The target is an FCP1 homology domain-containing protein from Burkholderiaceae.

Target sequence: MSKRTTIFLDIDGVLHPNSVGELEYGPNGPGVVGQGVCSLQTKLAERVSGKAVDIAIHSTWIYMFDLKRLQDEYLRELSAATKIYLTNRRIESRSLRITDYMRRHRLTLADVLILDDAPKEFASAPELLSRLVVCDPARGIDDPAILRQIDEFVS

Starting minibinder: MSKEEIVEEILRLLMRIAIKLLIEIEEDDDDSEEDEEIEQIIRTLIIEIYVLLKRVRREKEEEEKQ

This is the structural model for those sequences.
């Protein structure tokens, strides 16, 4: 019986280019809006749909929006494709949020893939580098080589 | 260090401070209306700083092209 695997998901420089996003105040308070915001979630949702793969968000966005708002306003296609969890927002370090989540869910390095555009943030947890797919902050996951790595992981 | 680099550094420090304050408020089990209001203010500040950082980075890149 196969164990569920996990993709750790950054947002900026992964689901949209790092340049994307503007401030707008709406009925739910301030938000990040603009053409292309989280637009690449479609490419990820297509690949995880029907697979035994969870999404765990380790992005700074976990401080901006709660899970419900992330799912309803930003990640609707991903939420329909698989389960989305947040890493522990009380842990300020990006890499430590990941290792904490792995420990709590008994995940090994073979069980995970990390999508992030900032490899320097992983210097304090270098064992994670072997599972890090470094995204170009200008393109995110919209790169055939990156998409193939995701396909291989979820297959 | 350029002016844009200095502003960016200040915004990153403010982001760290805002996140630390949010964590401290959320660790308080008192769900008073005052604590909820403070959390909302801090979360709004975090979003505003996030967008300001994007603007500063874009302005820095445009100046480098010139």

All structures and outcomes here come from computed predictions, and none is measured.

## Variant 1

Problem: How does the starting binder, the first parent, respond to I19→V in helix 1 with R43→Y and R58→G in helix 2?

Solution: The variant ranks far worse. V19 still meets target Y63, while Y43 trades a hydrogen bond to that residue's backbone for one to target R89. G58 gives up arginine's bonds to target S19 and E22, a plausible cost, though the mutations cannot be judged separately.

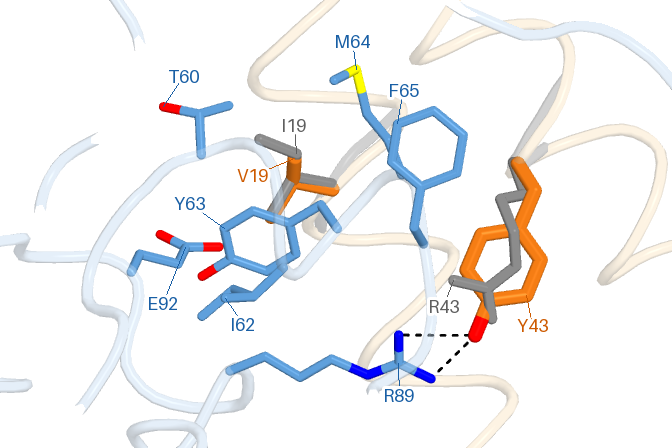
R43→Y and I19→V near target Y63, M64 and R89, with old side chains gray, new ones orange and target residues blue. The close-ups each come from a single predicted structure, whose polar contacts are dashed; the text counts only contacts that most of the models share.

## Variant 2

Problem: What about R16→D in helix 1 with I46→L and K54→Y in helix 2?

Solution: This ranks better and becomes the parent. K54 formed a salt bridge with target D12. Y54 instead hydrogen-bonds to target D12 and W61, as binder Y50 did before, and rests against target S19, V20, G21 and V32. L46 adds contact with target M64, while D16 sits unfavorably near target E92. The ring's broad fit may drive the gain, but it is not tested alone.

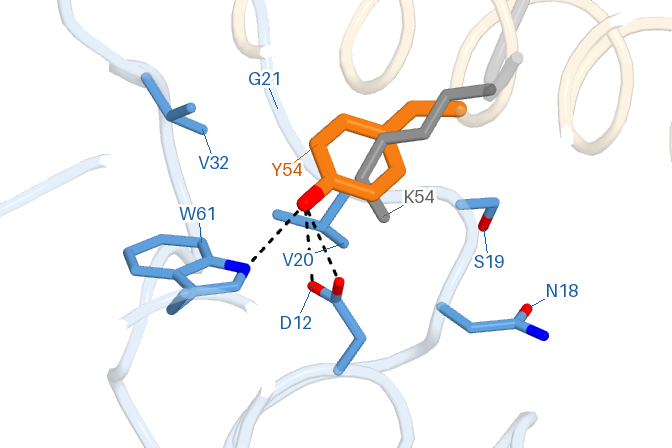
K54→Y among target D12, S19, V20, G21, V32 and W61.

## Variant 3

Problem: How do R12→Q, L46→K and R58→L fare together?

Solution: They rank far worse, with no reliable binding pose. In the parent, R12 and R58 pair with target E121 and E22, and L46 lies against target Y63 and M64. Removing two salt bridges and charging a hydrophobic contact could each hurt.

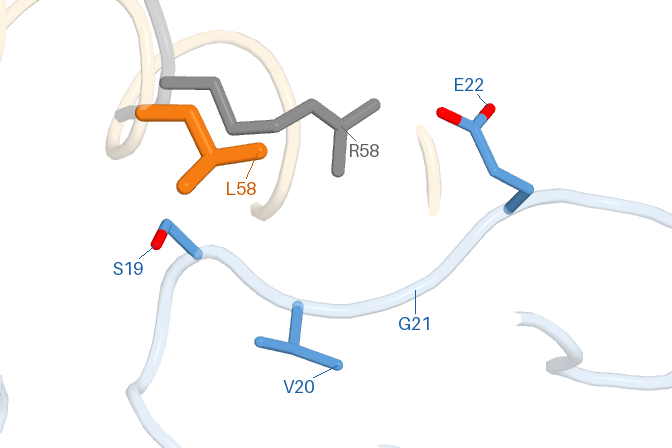
R58→L overlaid on the parent's pose, beside target S19 and E22.

## Variant 4

Problem: Does I38→K, in helix 2, matter?

Solution: Yes, it ranks worse. Neither side chain touches the target consistently, so the contacts offer no explanation.

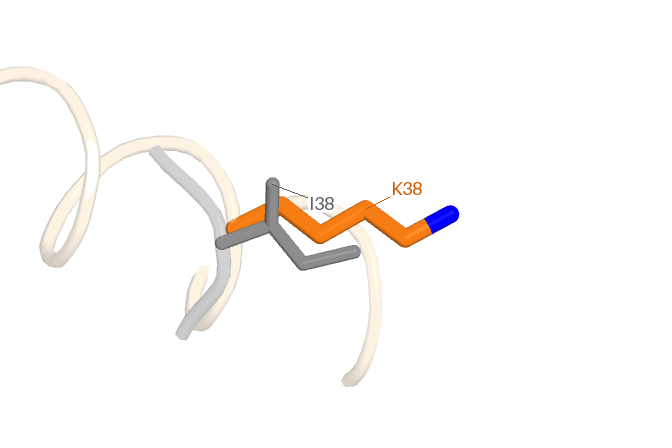
I38→K, with no target residue close enough to draw.

## Variant 5

Problem: What follows from K20→R in helix 1?

Solution: The ranking is about level, and the parent stays. Both residues form a salt bridge with target E92, suggesting that either positive side chain serves.

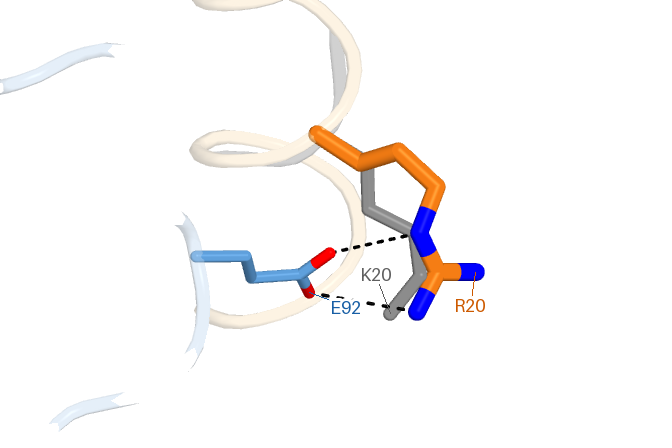
K20→R beside target E92.

## Variant 6

Problem: Where does L22→H, also in helix 1, place the design?

Solution: It ranks far worse, and the complex cannot be modelled with confidence. L22 only grazes target Y63, so that contact explains little. A polar ring may disturb the binder's own packing.

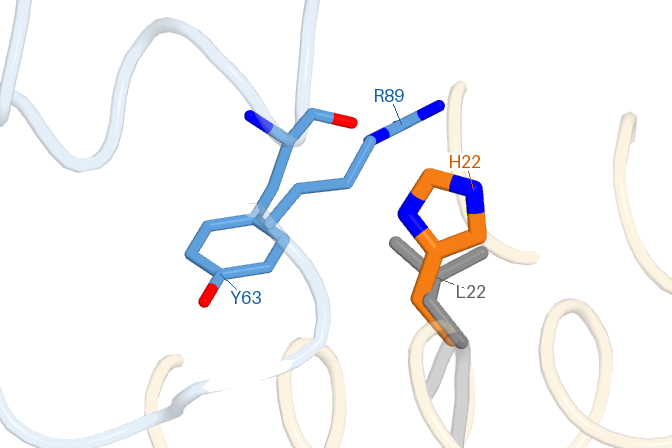
L22→H overlaid on the parent's pose, near target Y63 and R89.

## Variant 7

Problem: What happens with Y50→Q in helix 2?

Solution: The variant ranks better and is the new parent. Q50 drops tyrosine's hydrogen bond to target T60 but stays against target M64, and binder Y54 now also touches target N18. A slimmer polar side chain may leave the neighboring ring more room.

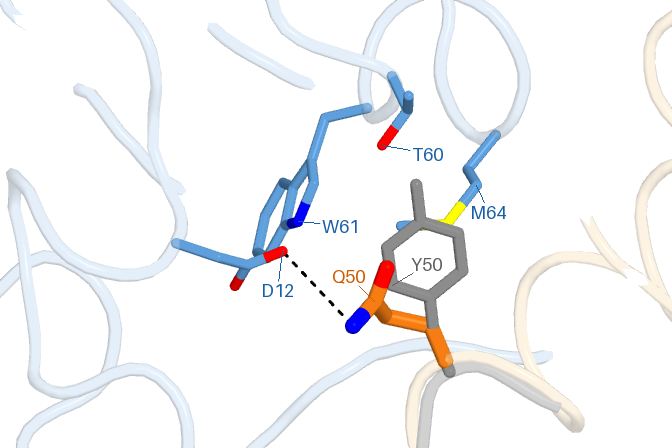
Y50→Q near target D12, T60, W61 and M64.

## Variant 8

Problem: How does R57→Y, late in helix 2, compare?

Solution: It ranks far worse and leaves the pose uncertain. R57 lies along target N18 and S19 and hydrogen-bonds to the N18 backbone. A rigid ring probably cannot follow this loop as flexible arginine does.

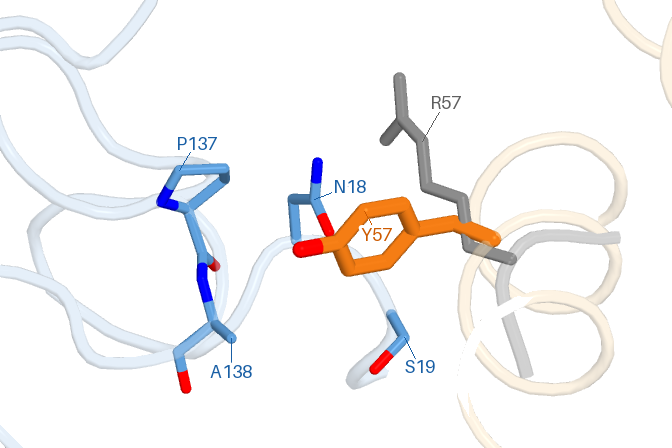
R57→Y overlaid on the parent's pose, by target N18 and S19.

## Variant 9

Problem: What comes of L22→P and I23→L in helix 1 with T44→I in helix 2?

Solution: The result ranks far worse, without a dependable pose. In the parent, L22 and I23 meet target Y63, I23 also reaches target R90 and E92, and T44 touches target P30. Proline disrupts helices, making it the likeliest cause, though an unproven one.

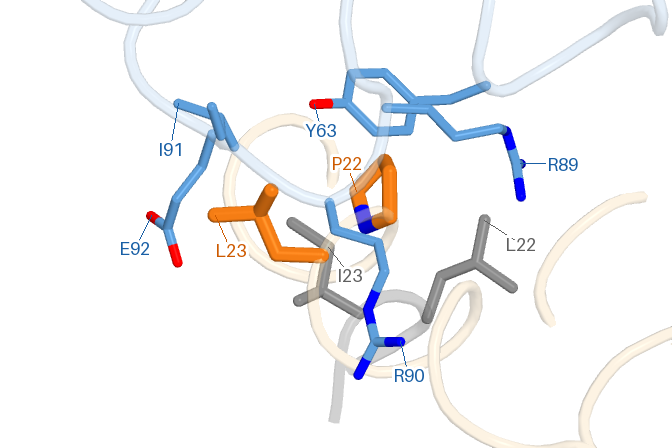
I23→L and L22→P overlaid on the parent's pose, near target Y63, R90 and E92.

## Variant 10

Problem: How do K20→R, E27→V and R57→Y do in combination?

Solution: Together they rank far worse, and no trustworthy pose emerges. K20→R is neutral alone, and E27 only brushes target R90. Losing R57's hold on target N18 and S19 may suffice, as in variant 8.

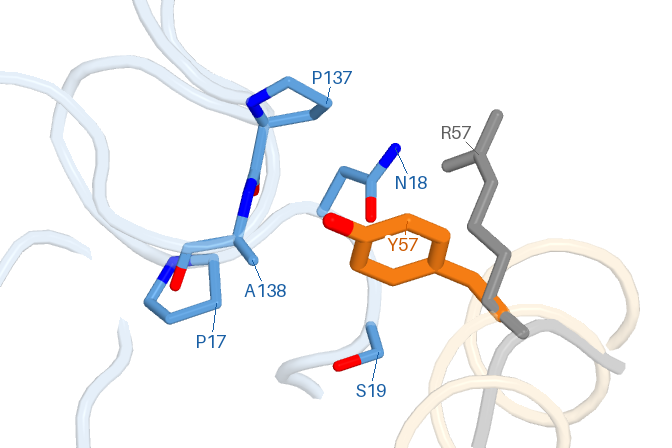
R57→Y overlaid on the parent's pose, by target P17, N18 and S19.

## Variant 11

Problem: What does E27→V, in helix 1, do alone?

Solution: It too ranks far worse. The faint contact with target R90 disappears, binder E26 pairs with that arginine, and binder I19 leaves target T60. These small shifts hardly explain the drop, though valine's poor fit to helices or the lost negative charge may contribute.

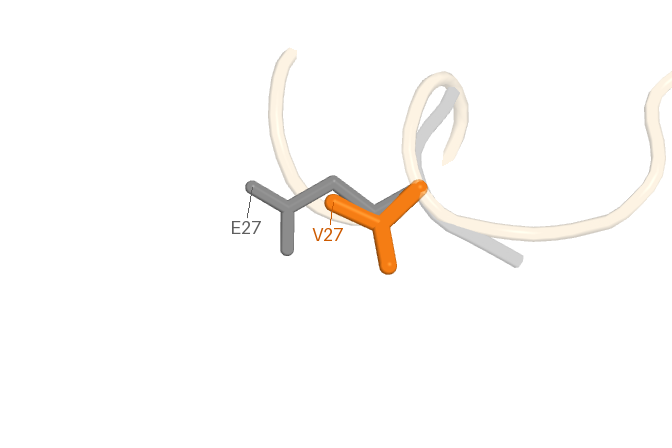
E27→V with the parent overlaid on the new pose and no target residue close enough to draw.

## Variant 12

Problem: What is the effect of K20→R with I47→W and R58→H?

Solution: The design ranks far worse, with its placement unresolved. I47 nestles among target P30, G31, M64 and F65, where tryptophan may be too bulky. Histidine is also unlikely to preserve R58's salt bridge with target E22.

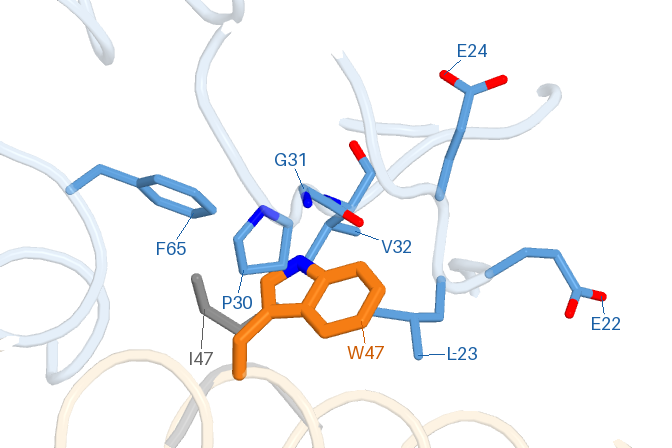
I47→W overlaid on the parent's pose, among target P30, G31, V32 and F65.

## Variant 13

Problem: How does K20→R alone compare now that the parent carries Q50?

Solution: Again the ranking is essentially unchanged, and K20 stays. Arginine keeps the salt bridge with target E92 and adds some packing there, to no clear benefit.

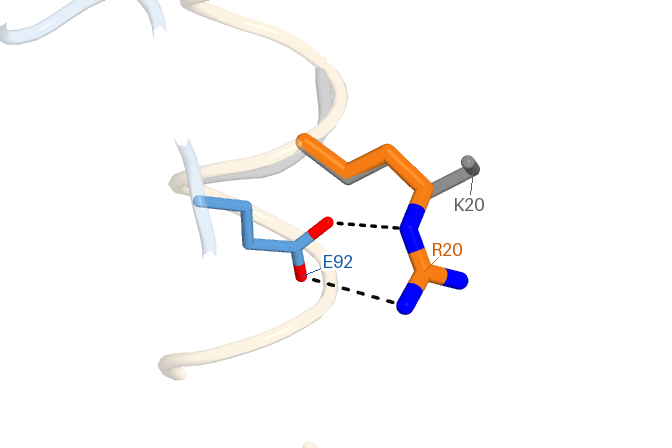
K20→R next to target E92.

## Variant 14

Problem: What if M15→K, in helix 1, joins E27→V and R57→Y?

Solution: This ranks far worse and yields no convincing pose. M15 has no stable target contact. The other two mutations, facing target R90 and the N18 loop, are each costly alone, so the effect of K15 is unknown.

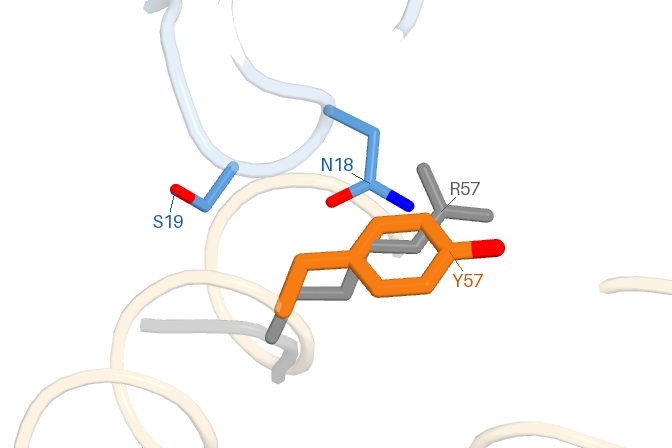
R57→Y overlaid on the parent's pose, beside target N18 and S19.

## Variant 15

Problem: How does helix 2 take T44→F, Y54→S and R58→Y?

Solution: The variant ranks far worse. S54 reaches only target N18, giving up tyrosine's bonds to target D12 and W61. Y58 loses the salt bridge with target E22, and F44 meets target L23 and Y25 instead of P30. The new contacts apparently fail to offset the losses.

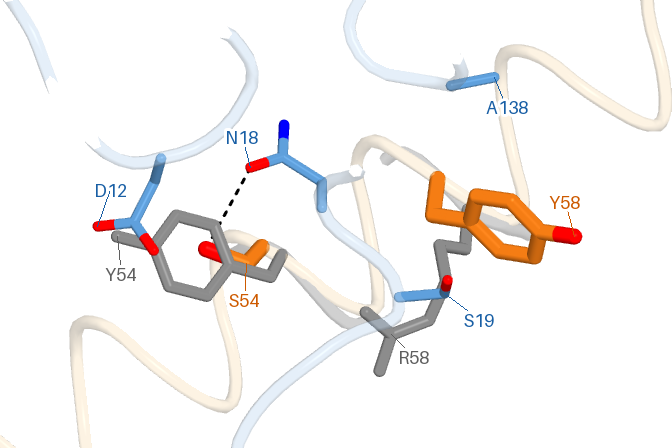
Y54→S and R58→Y near target D12, N18, S19 and A138, with the parent overlaid on the new pose.

## Variant 16

Problem: What do L22→M, E48→D and Y54→H produce?

Solution: They rank far worse. M22 only skims target Y63, and the shorter D48 loses the hydrogen bond to target Y25. H54 still bonds to target D12 but no longer reaches W61, V20 or V32, and binder R58 loses its pairing with target E22. Reduced reach may matter, but no single mutation can be blamed.

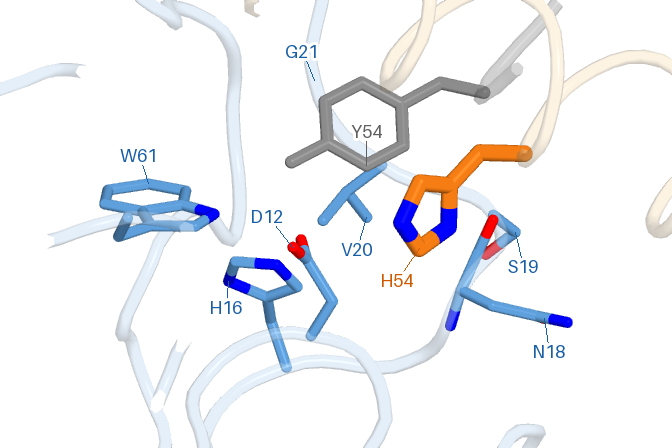
Y54→H near target D12, N18, V20 and W61.

## What the target wants

The best design is variant 7, carrying R16→D, I46→L, Y50→Q and K54→Y. It ranks far better than the start, and its interface is confidently predicted.

Final sequence: MSKEEIVEEILRLLMDIAIKLLIEIEEDDDDSEEDEEIEQIIRTLLIEIQVLLYRVRREKEEEEKQ

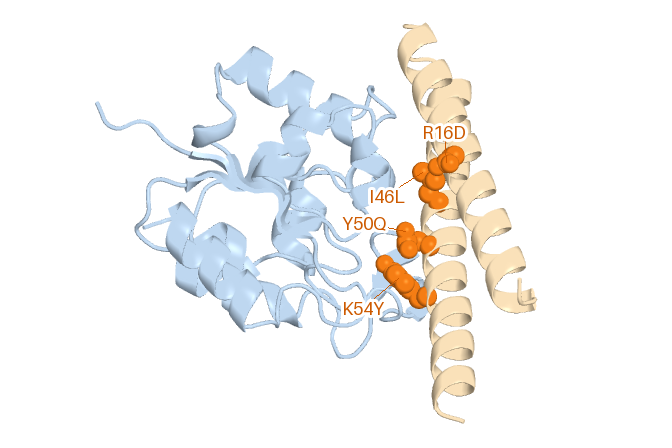
The final complex, with the target pale blue, the binder pale orange and side chains that differ from the start as orange spheres.

The predictions favor aliphatic side chains at binder positions 19, 22, 23, 46 and 47, around target Y63 and M64, with V51 against target E22 and L23. They favor tyrosine at binder position 54, bridging target D12 and W61, supported by glutamine at 50.

Long polar side chains complete the modelled interface. Binder R57 and R58 hold the target's N18–G21 loop, and R58 also pairs with target E22. Binder E48 reaches target Y25, binder E26 pairs with target R89, and lysine or arginine at binder position 20 meets target E92.

The predictions argue against the binder mutations L22→H, E27→V, I38→K and R57→Y, even though some lie at or beyond the edge of the interface. Shrinking Y54, replacing R58, enlarging I47, charging position 46 and putting proline in helix 1 also look unfavorable, but that evidence comes only from combined mutations.